# Replacements in a minibinder against the RRM domain of mouse Msx2-interacting protein

Target, the Msx2-interacting protein RRM domain: RHLWVGNLPENVREEKIIEHFKRYGRVESVKILPKRGSEGGVAAFVDFVDIKSAQKAHNSVNKMGDRDLRTDYNEP

Starting binder: SRRRARRYLRELMRDLEQAFRDARRTGEGRMFYAFRPYIKEFAHDNPGPEFERRARRAMRRYLELRRALLAQ

This is the structural model for those sequences.
């Protein structure tokens, strides 16, 4: 149920992430990770209540503004 | 640039090793597990035989450390 989301806008706010990912189901929590490198976006953890919601998000195209977001499952 | 990509990967691997040590010490591994998608992202952003090889090596190291972490 843990999703890693990459290529988020550098100044993204937690509320914007929640707003985007709510389309797939209930979001339990979001944590924005420290920026890596001087270029590119930031990453965050997005935790859904249901595993199926995380699967739906992972299998979908996700965009925020001009940026194509990346998604992967975060272990464990 | 390739120089910038090499520097980024060097720093990523250094931080991976530190995240492993931190996870082992504290019992909390959430940040350590983020390194798998970070390595995959690097490979996607830096195509070509040099960086594909380096990304495979990085992933192998991550899986080694993950095995050690989960074994304790």
């Amino acid at each position: 149920r843990h999703l890693w989301v990459g290529n988020l806008p550098e100044n993204v706010r937690e509320e914007k992430i929640i707003e985007h990912f709510k389309r797939y189901g209930r979001v339990e929590s979001v944590k924005i990770l420290p920026k890596r490198g001087s270029e590119g976006g930031v990453a965050a953890f997005v935790d859904f209540v249901d595993i199926k919601s995380a699967q739906k998000a992972h299998n979908s195209v996700n965009k925020m503004g001009d940026r194509d977001l990346r998604t992967d499952y975060n272990e464990p | 640039s390739r120089r910038r990509a090499r520097r980024y990967l060097r720093e990523l691997m250094r931080d991976l090793e530190q995240a492993f040590r931190d996870a082992r010490r504290t019992g909390e591994g959430r940040m350590f597990y983020a390194f798998r998608p970070y390595i995959k992202e690097f490979a996607h952003d830096n195509p070509g035989p040099e960086f594909e090889r380096r990304a495979r090596r990085a992933m192998r190291r991550y899986l080694e450390l993950r095995r050690a972490l989960l074994a304790q």

All structures and binding effects described here are computed predictions, not measurements.

1. Is the Y33Q mutant predicted to bind more tightly than the starting binder, the initial template? Result: No, far less tightly. Tyr33, in binder helix 2, rests against target Glu75 and Pro76. Glutamine yields no reliable model of the complex, suggesting that it cannot replace the ring's broad packing surface.

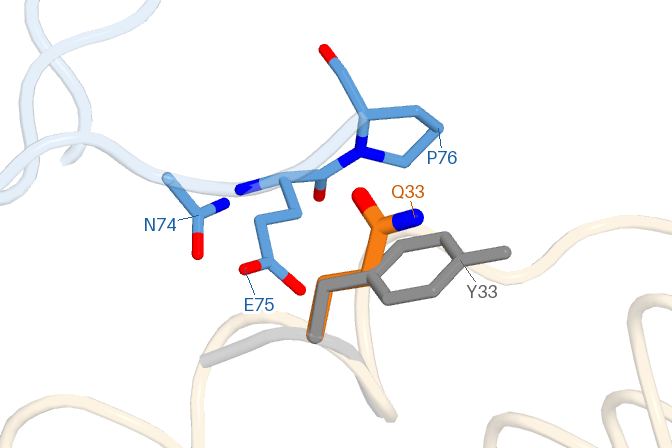
Y33Q overlaid on the template's pose, with the old side chain gray, the new one orange and target Asn74, Glu75 and Pro76 blue. Dashes in these pictures mark polar contacts in a single prediction; some don't hold up in repeat predictions, and the text doesn't count them.

2. After R30Y/E41N, does predicted binding go down? Result: No, it goes up, and this mutant becomes the template. In helix 2, Tyr30 gives up arginine's salt bridge to target Asp47, keeps contact with Phe45 and adds His2 and Lys31. Binder Asn41 stays against target Trp4, trading a salt bridge to Arg70 for hydrogen bonds to Glu39 and Arg70. Binder Tyr8 also gains hydrogen bonds to the target backbone at Arg36 and Ser38. Either replacement, or both, could be responsible.

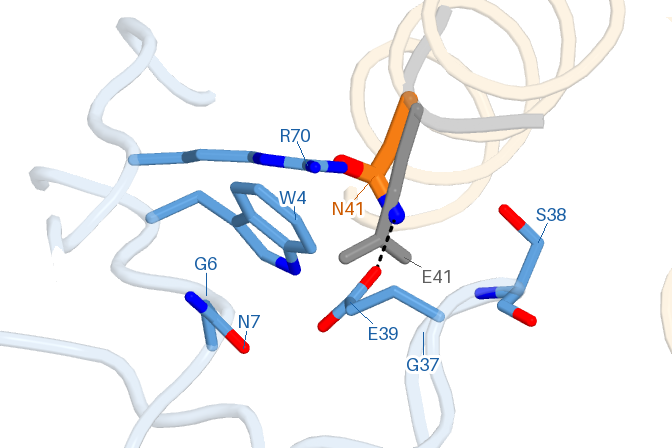
E41N with target Trp4, Glu39, Arg70 and nearby residues.

3. Is predicted binding preserved in the D15N/H44E mutant? Result: No, it is greatly reduced. Asp15, in helix 1, forms a salt bridge with target Lys35, while His44, in helix 2, only grazes target Arg70. The mutant cannot be placed with confidence. Losing the salt bridge is a plausible cause, but the new glutamate may contribute.

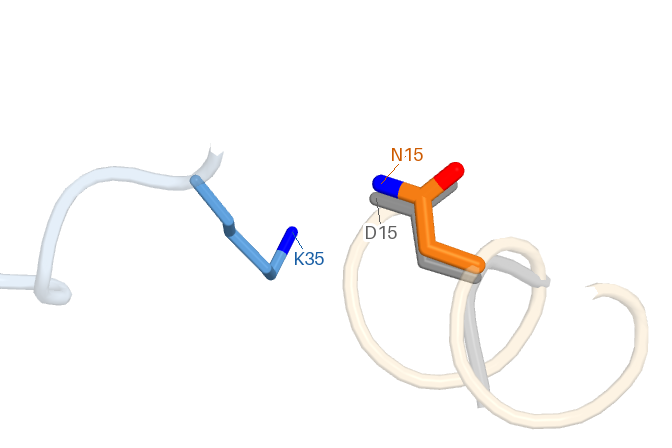
D15N overlaid on the template's pose, beside target Lys35.

4. Gain, loss or no change in predicted binding from D15Y/Y33K? Result: A large loss. The binder gives up both the charge that pairs with target Lys35 and the ring that lies against target Glu75 and Pro76. No convincing complex emerges, and the two effects cannot be separated.

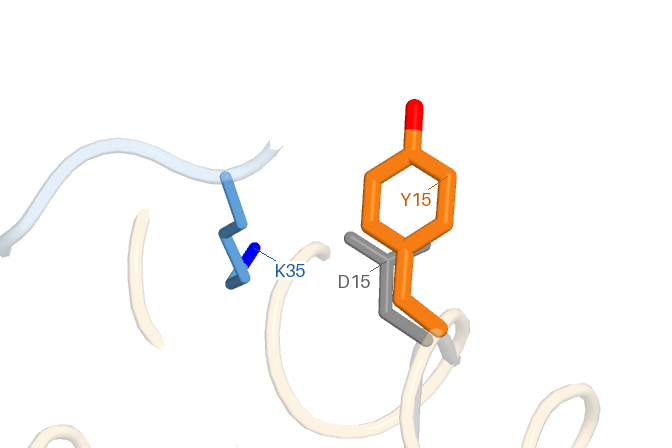
D15Y overlaid on the template's pose, beside target Lys35.

5. True or false: the D45N mutant is expected to outperform the template in binding. Result: True, and it becomes the template. Asp45, in helix 2, hydrogen-bonds to target Ser38 and pairs with Arg70, but sits near the negative Glu39. Neutral Asn45 hydrogen-bonds to both Ser38 and Glu39. Turning repulsion into a hydrogen bond probably outweighs the lost salt bridge.

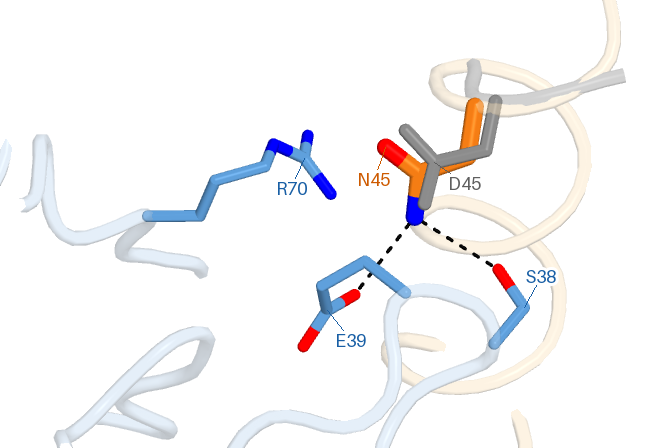
D45N with target Ser38, Glu39 and Arg70.

6. Is the Y30R mutant predicted to bind more tightly than the template? Result: No, far less tightly. The restored arginine still touches target Phe45 and regains the salt bridge to Asp47. However, binder Tyr8 loses its contact with target Gly37 and its hydrogen bonds to the neighbouring backbone. Tyr30 may therefore help by seating the binder so that helix 1 engages this target loop.

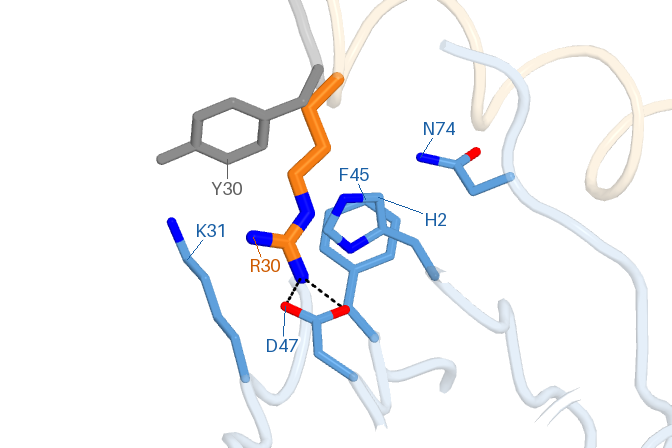
Y30R with target His2, Lys31, Phe45, Asp47 and Asn74.

7. Does predicted binding fall after Y33R? Result: Yes, sharply. Arginine could in principle pair with target Glu75, yet no dependable binding arrangement is found. As with glutamine, the likely problem is the loss of the tyrosine ring against target Glu75 and Pro76.

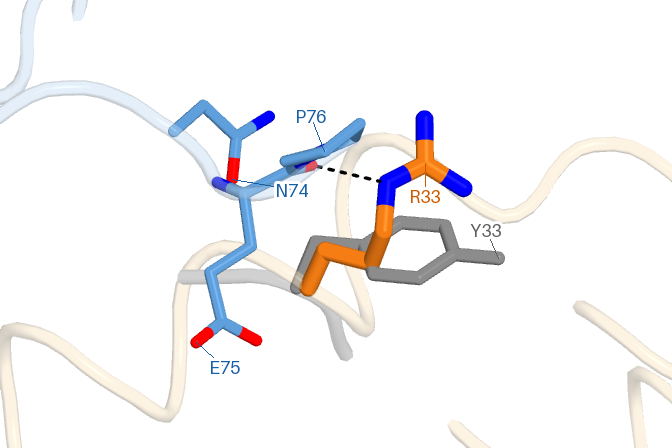
Y33R with target Asn74, Glu75 and Pro76.

8. Is predicted binding preserved in the Y38F mutant? Result: Yes, essentially preserved, and the template keeps tyrosine. Tyr38, in helix 2, nestles among target Trp4, Leu33, Lys35, Gly37 and Ala43 and hydrogen-bonds to the Lys35 backbone. Phenylalanine loses that bond but retains the packing and adds target Arg36, so the hydroxyl appears dispensable.

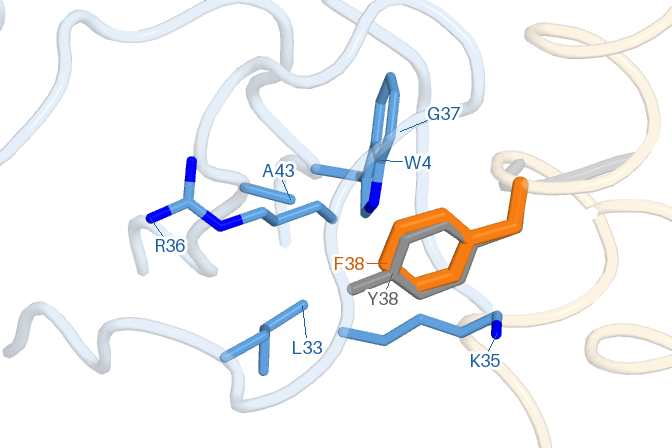
Y38F with target Trp4, Leu33, Lys35, Arg36, Gly37 and Ala43.

9. Gain, loss or no change in predicted binding from P37T/Y38I? Result: A large loss. Pro37, in helix 2, contacts target Trp4 and Asp72, next to the pocket that binder Tyr38 fills. The mutant has no reliable placement. Branched isoleucine may fit poorly where a flat ring sat, though threonine could share the blame.

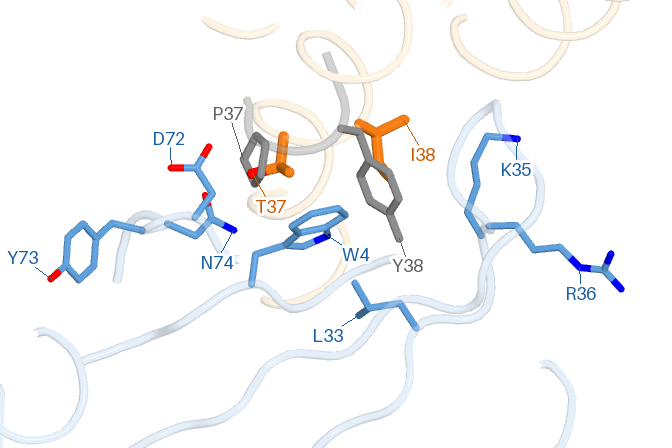
P37T/Y38I with target Trp4, Leu33, Lys35, Asp72 and nearby residues.

10. True or false: the A34L mutant is expected to outperform the template in binding. Result: False, it is expected to underperform. Ala34, in helix 2, sits against target Phe45. Leucine keeps the backbone hydrogen bond to target Asn74 but leaves Phe45 for Leu33 and Asn74, suggesting that it is too bulky for alanine's niche.

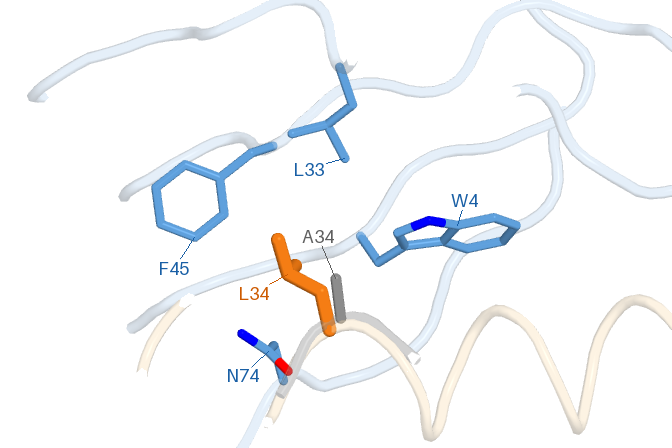
A34L with target Trp4, Leu33, Phe45 and Asn74.

11. Is the P37G mutant predicted to bind more tightly than the template? Result: Yes, more tightly, and it becomes the template. Glycine only brushes target Trp4 and Asp72, where proline packed. Binder Arg36 now reaches target Asn74 and forms a salt bridge with Asp72, while binder Tyr33 and Lys40 lose their packing against target Pro76 and Asp72, respectively. Removing the rigid proline may let helix 2 settle more favorably.

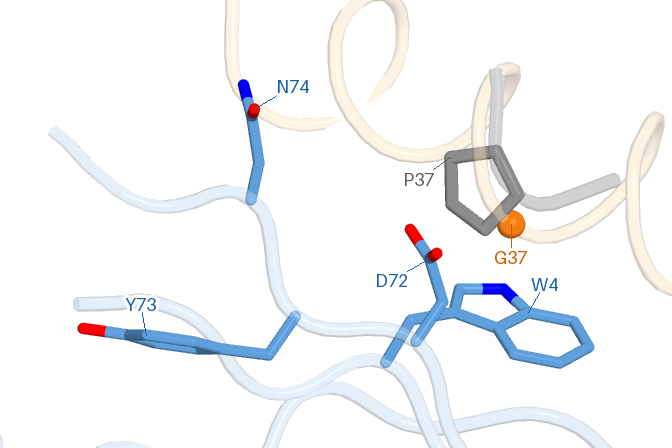
P37G with target Trp4, Asp72, Tyr73 and Asn74.

12. After M31E/N41K, does predicted binding go down? Result: Yes, a long way. In helix 2, Met31 touches target Pro34, and Asn41 lies against target Trp4 while hydrogen-bonding to Glu39. The mutant gives no trustworthy complex. Charged side chains may be costly at these packed sites, but neither replacement is tested alone.

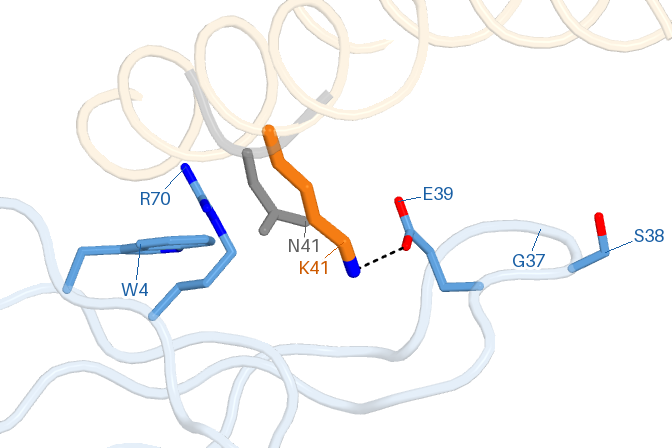
N41K with target Trp4, Gly37, Ser38, Glu39 and Arg70.

13. Is predicted binding preserved in the Y38H mutant? Result: No, it is greatly reduced. Histidine keeps only target Trp4, losing the Lys35 to Gly37 stretch and Ala43. Binder Tyr8 also loses its hydrogen bonds to that loop. A smaller, more polar ring apparently cannot fill the pocket.

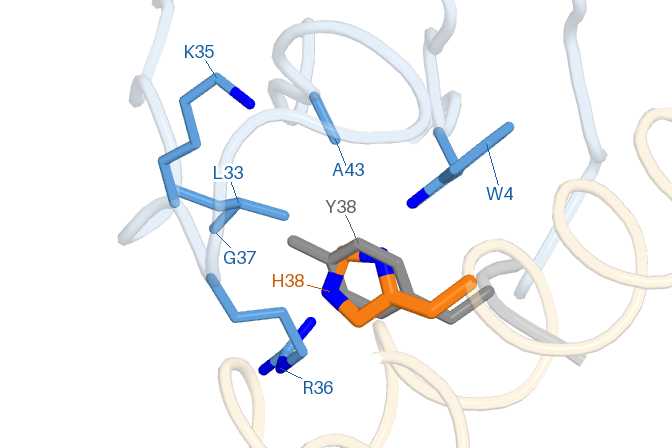
Y38H with target Trp4, Leu33, Lys35, Arg36, Gly37 and Ala43.

14. Gain, loss or no change in predicted binding from Y38G? Result: A large loss. Glycine removes the side chain that spans target Trp4, Ala43 and the Lys35 loop, and no credible complex is found. It probably leaves the pocket empty and may also loosen the helix beside binder Gly37.

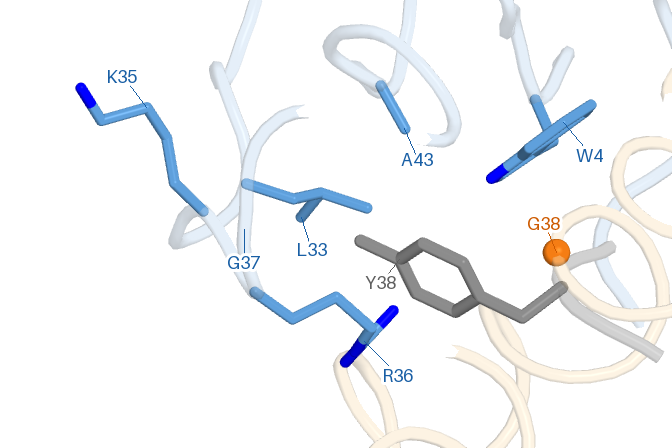
Y38G with target Trp4, Lys35, Ala43 and nearby residues.

15. True or false: the D15K mutant is expected to outperform the template in binding. Result: False, it is expected to do far worse. The replacement puts a positive charge where Asp15 paired with target Lys35, and the binder cannot be reliably positioned. Together with the earlier double mutants at this site, this suggests that the negative charge matters.

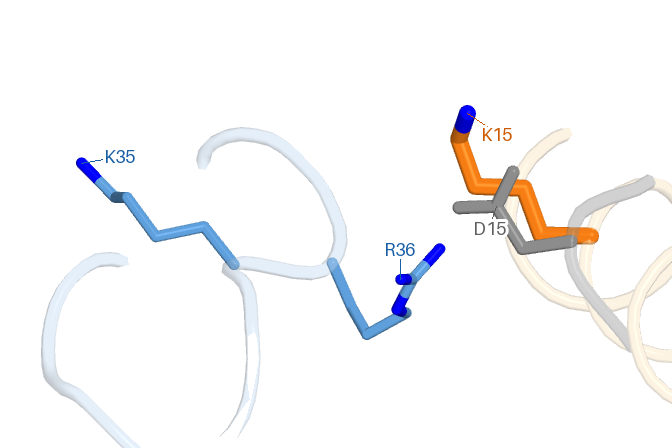
D15K with target Lys35 and Arg36.

16. With Gly37 now in the template, is the Y38F mutant predicted to bind more tightly? Result: No, about as tightly, so tyrosine stays. Phenylalanine again lacks the hydrogen bond to the target Lys35 backbone, but keeps the pocket contacts and adds target Leu33. The six-membered ring seems to be what counts in both backgrounds.

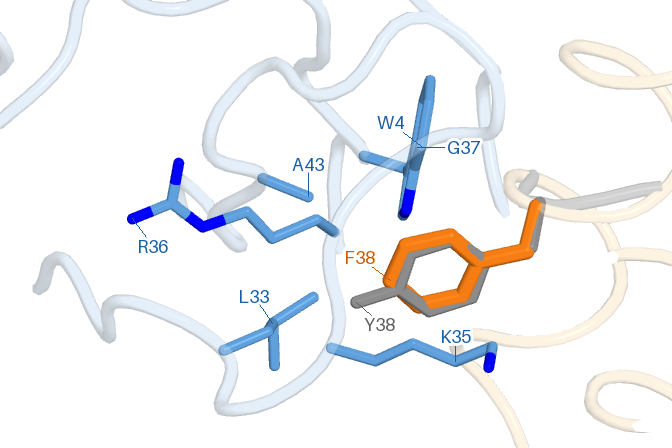
Y38F with target Trp4, Leu33, Lys35 and nearby residues.

17. Does predicted binding fall after Y38S? Result: Yes, steeply. Serine offers a hydroxyl but is presumably too short to span target Trp4, Ala43 and the Lys35 loop, and no dependable complex results. This again points to ring packing as tyrosine's main contribution.

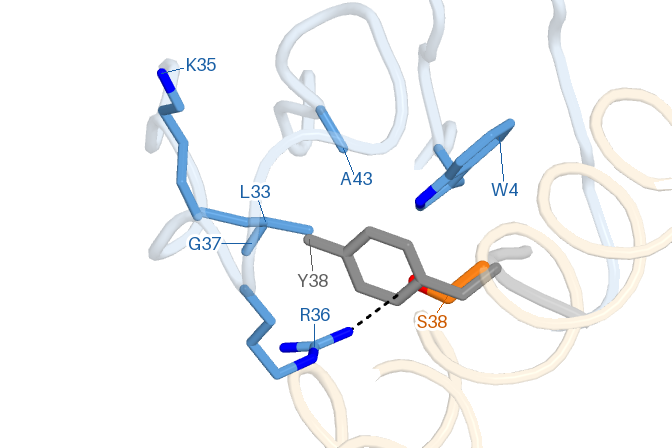
Y38S with target Trp4, Lys35, Ala43 and nearby residues.

The best design overall carries R30Y/P37G/E41N/D45N and is predicted to bind far better than the starting binder, with a confidently modelled interface.

Final binder: SRRRARRYLRELMRDLEQAFRDARRTGEGYMFYAFRGYIKNFAHNNPGPEFERRARRAMRRYLELRRALLAQ

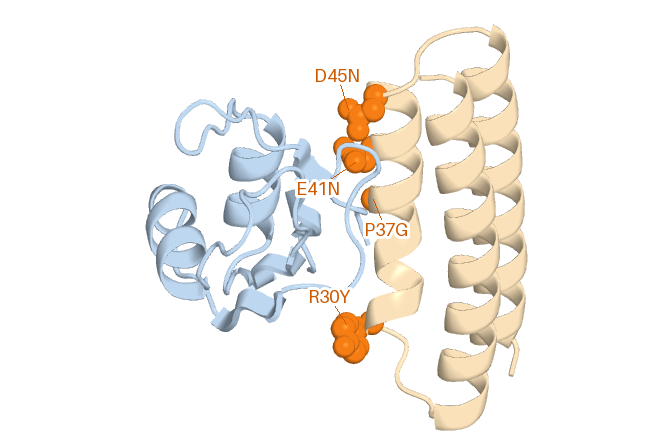
The final complex, with the target pale blue, the binder pale orange and side chains that differ from the start as orange spheres.

The predictions favor a binder whose helix 2 lays aromatic rings against this target. Position 38 needs tyrosine or phenylalanine between target Trp4, Ala43 and the Lys35 loop. Tyrosine is preferred at position 30, over target Phe45, and at position 33, although the final contacts do not explain the latter. Between these rings, small residues fare best: alanine at 34 and glycine at 37.

Around that core, the predictions favor polar groups matched to the target loop. Binder Asp15 pairs with target Lys35, binder Tyr8 hydrogen-bonds to the loop backbone, and neutral asparagines at 41 and 45 meet target Glu39. The benefit of Asn45 is isolated, whereas that of Asn41 is not, and Tyr8 is never varied. Replacements to avoid are small or more polar residues at 38, glutamine or basic residues at 33, arginine at 30, leucine's bulk at 34 and any loss of the negative charge at 15.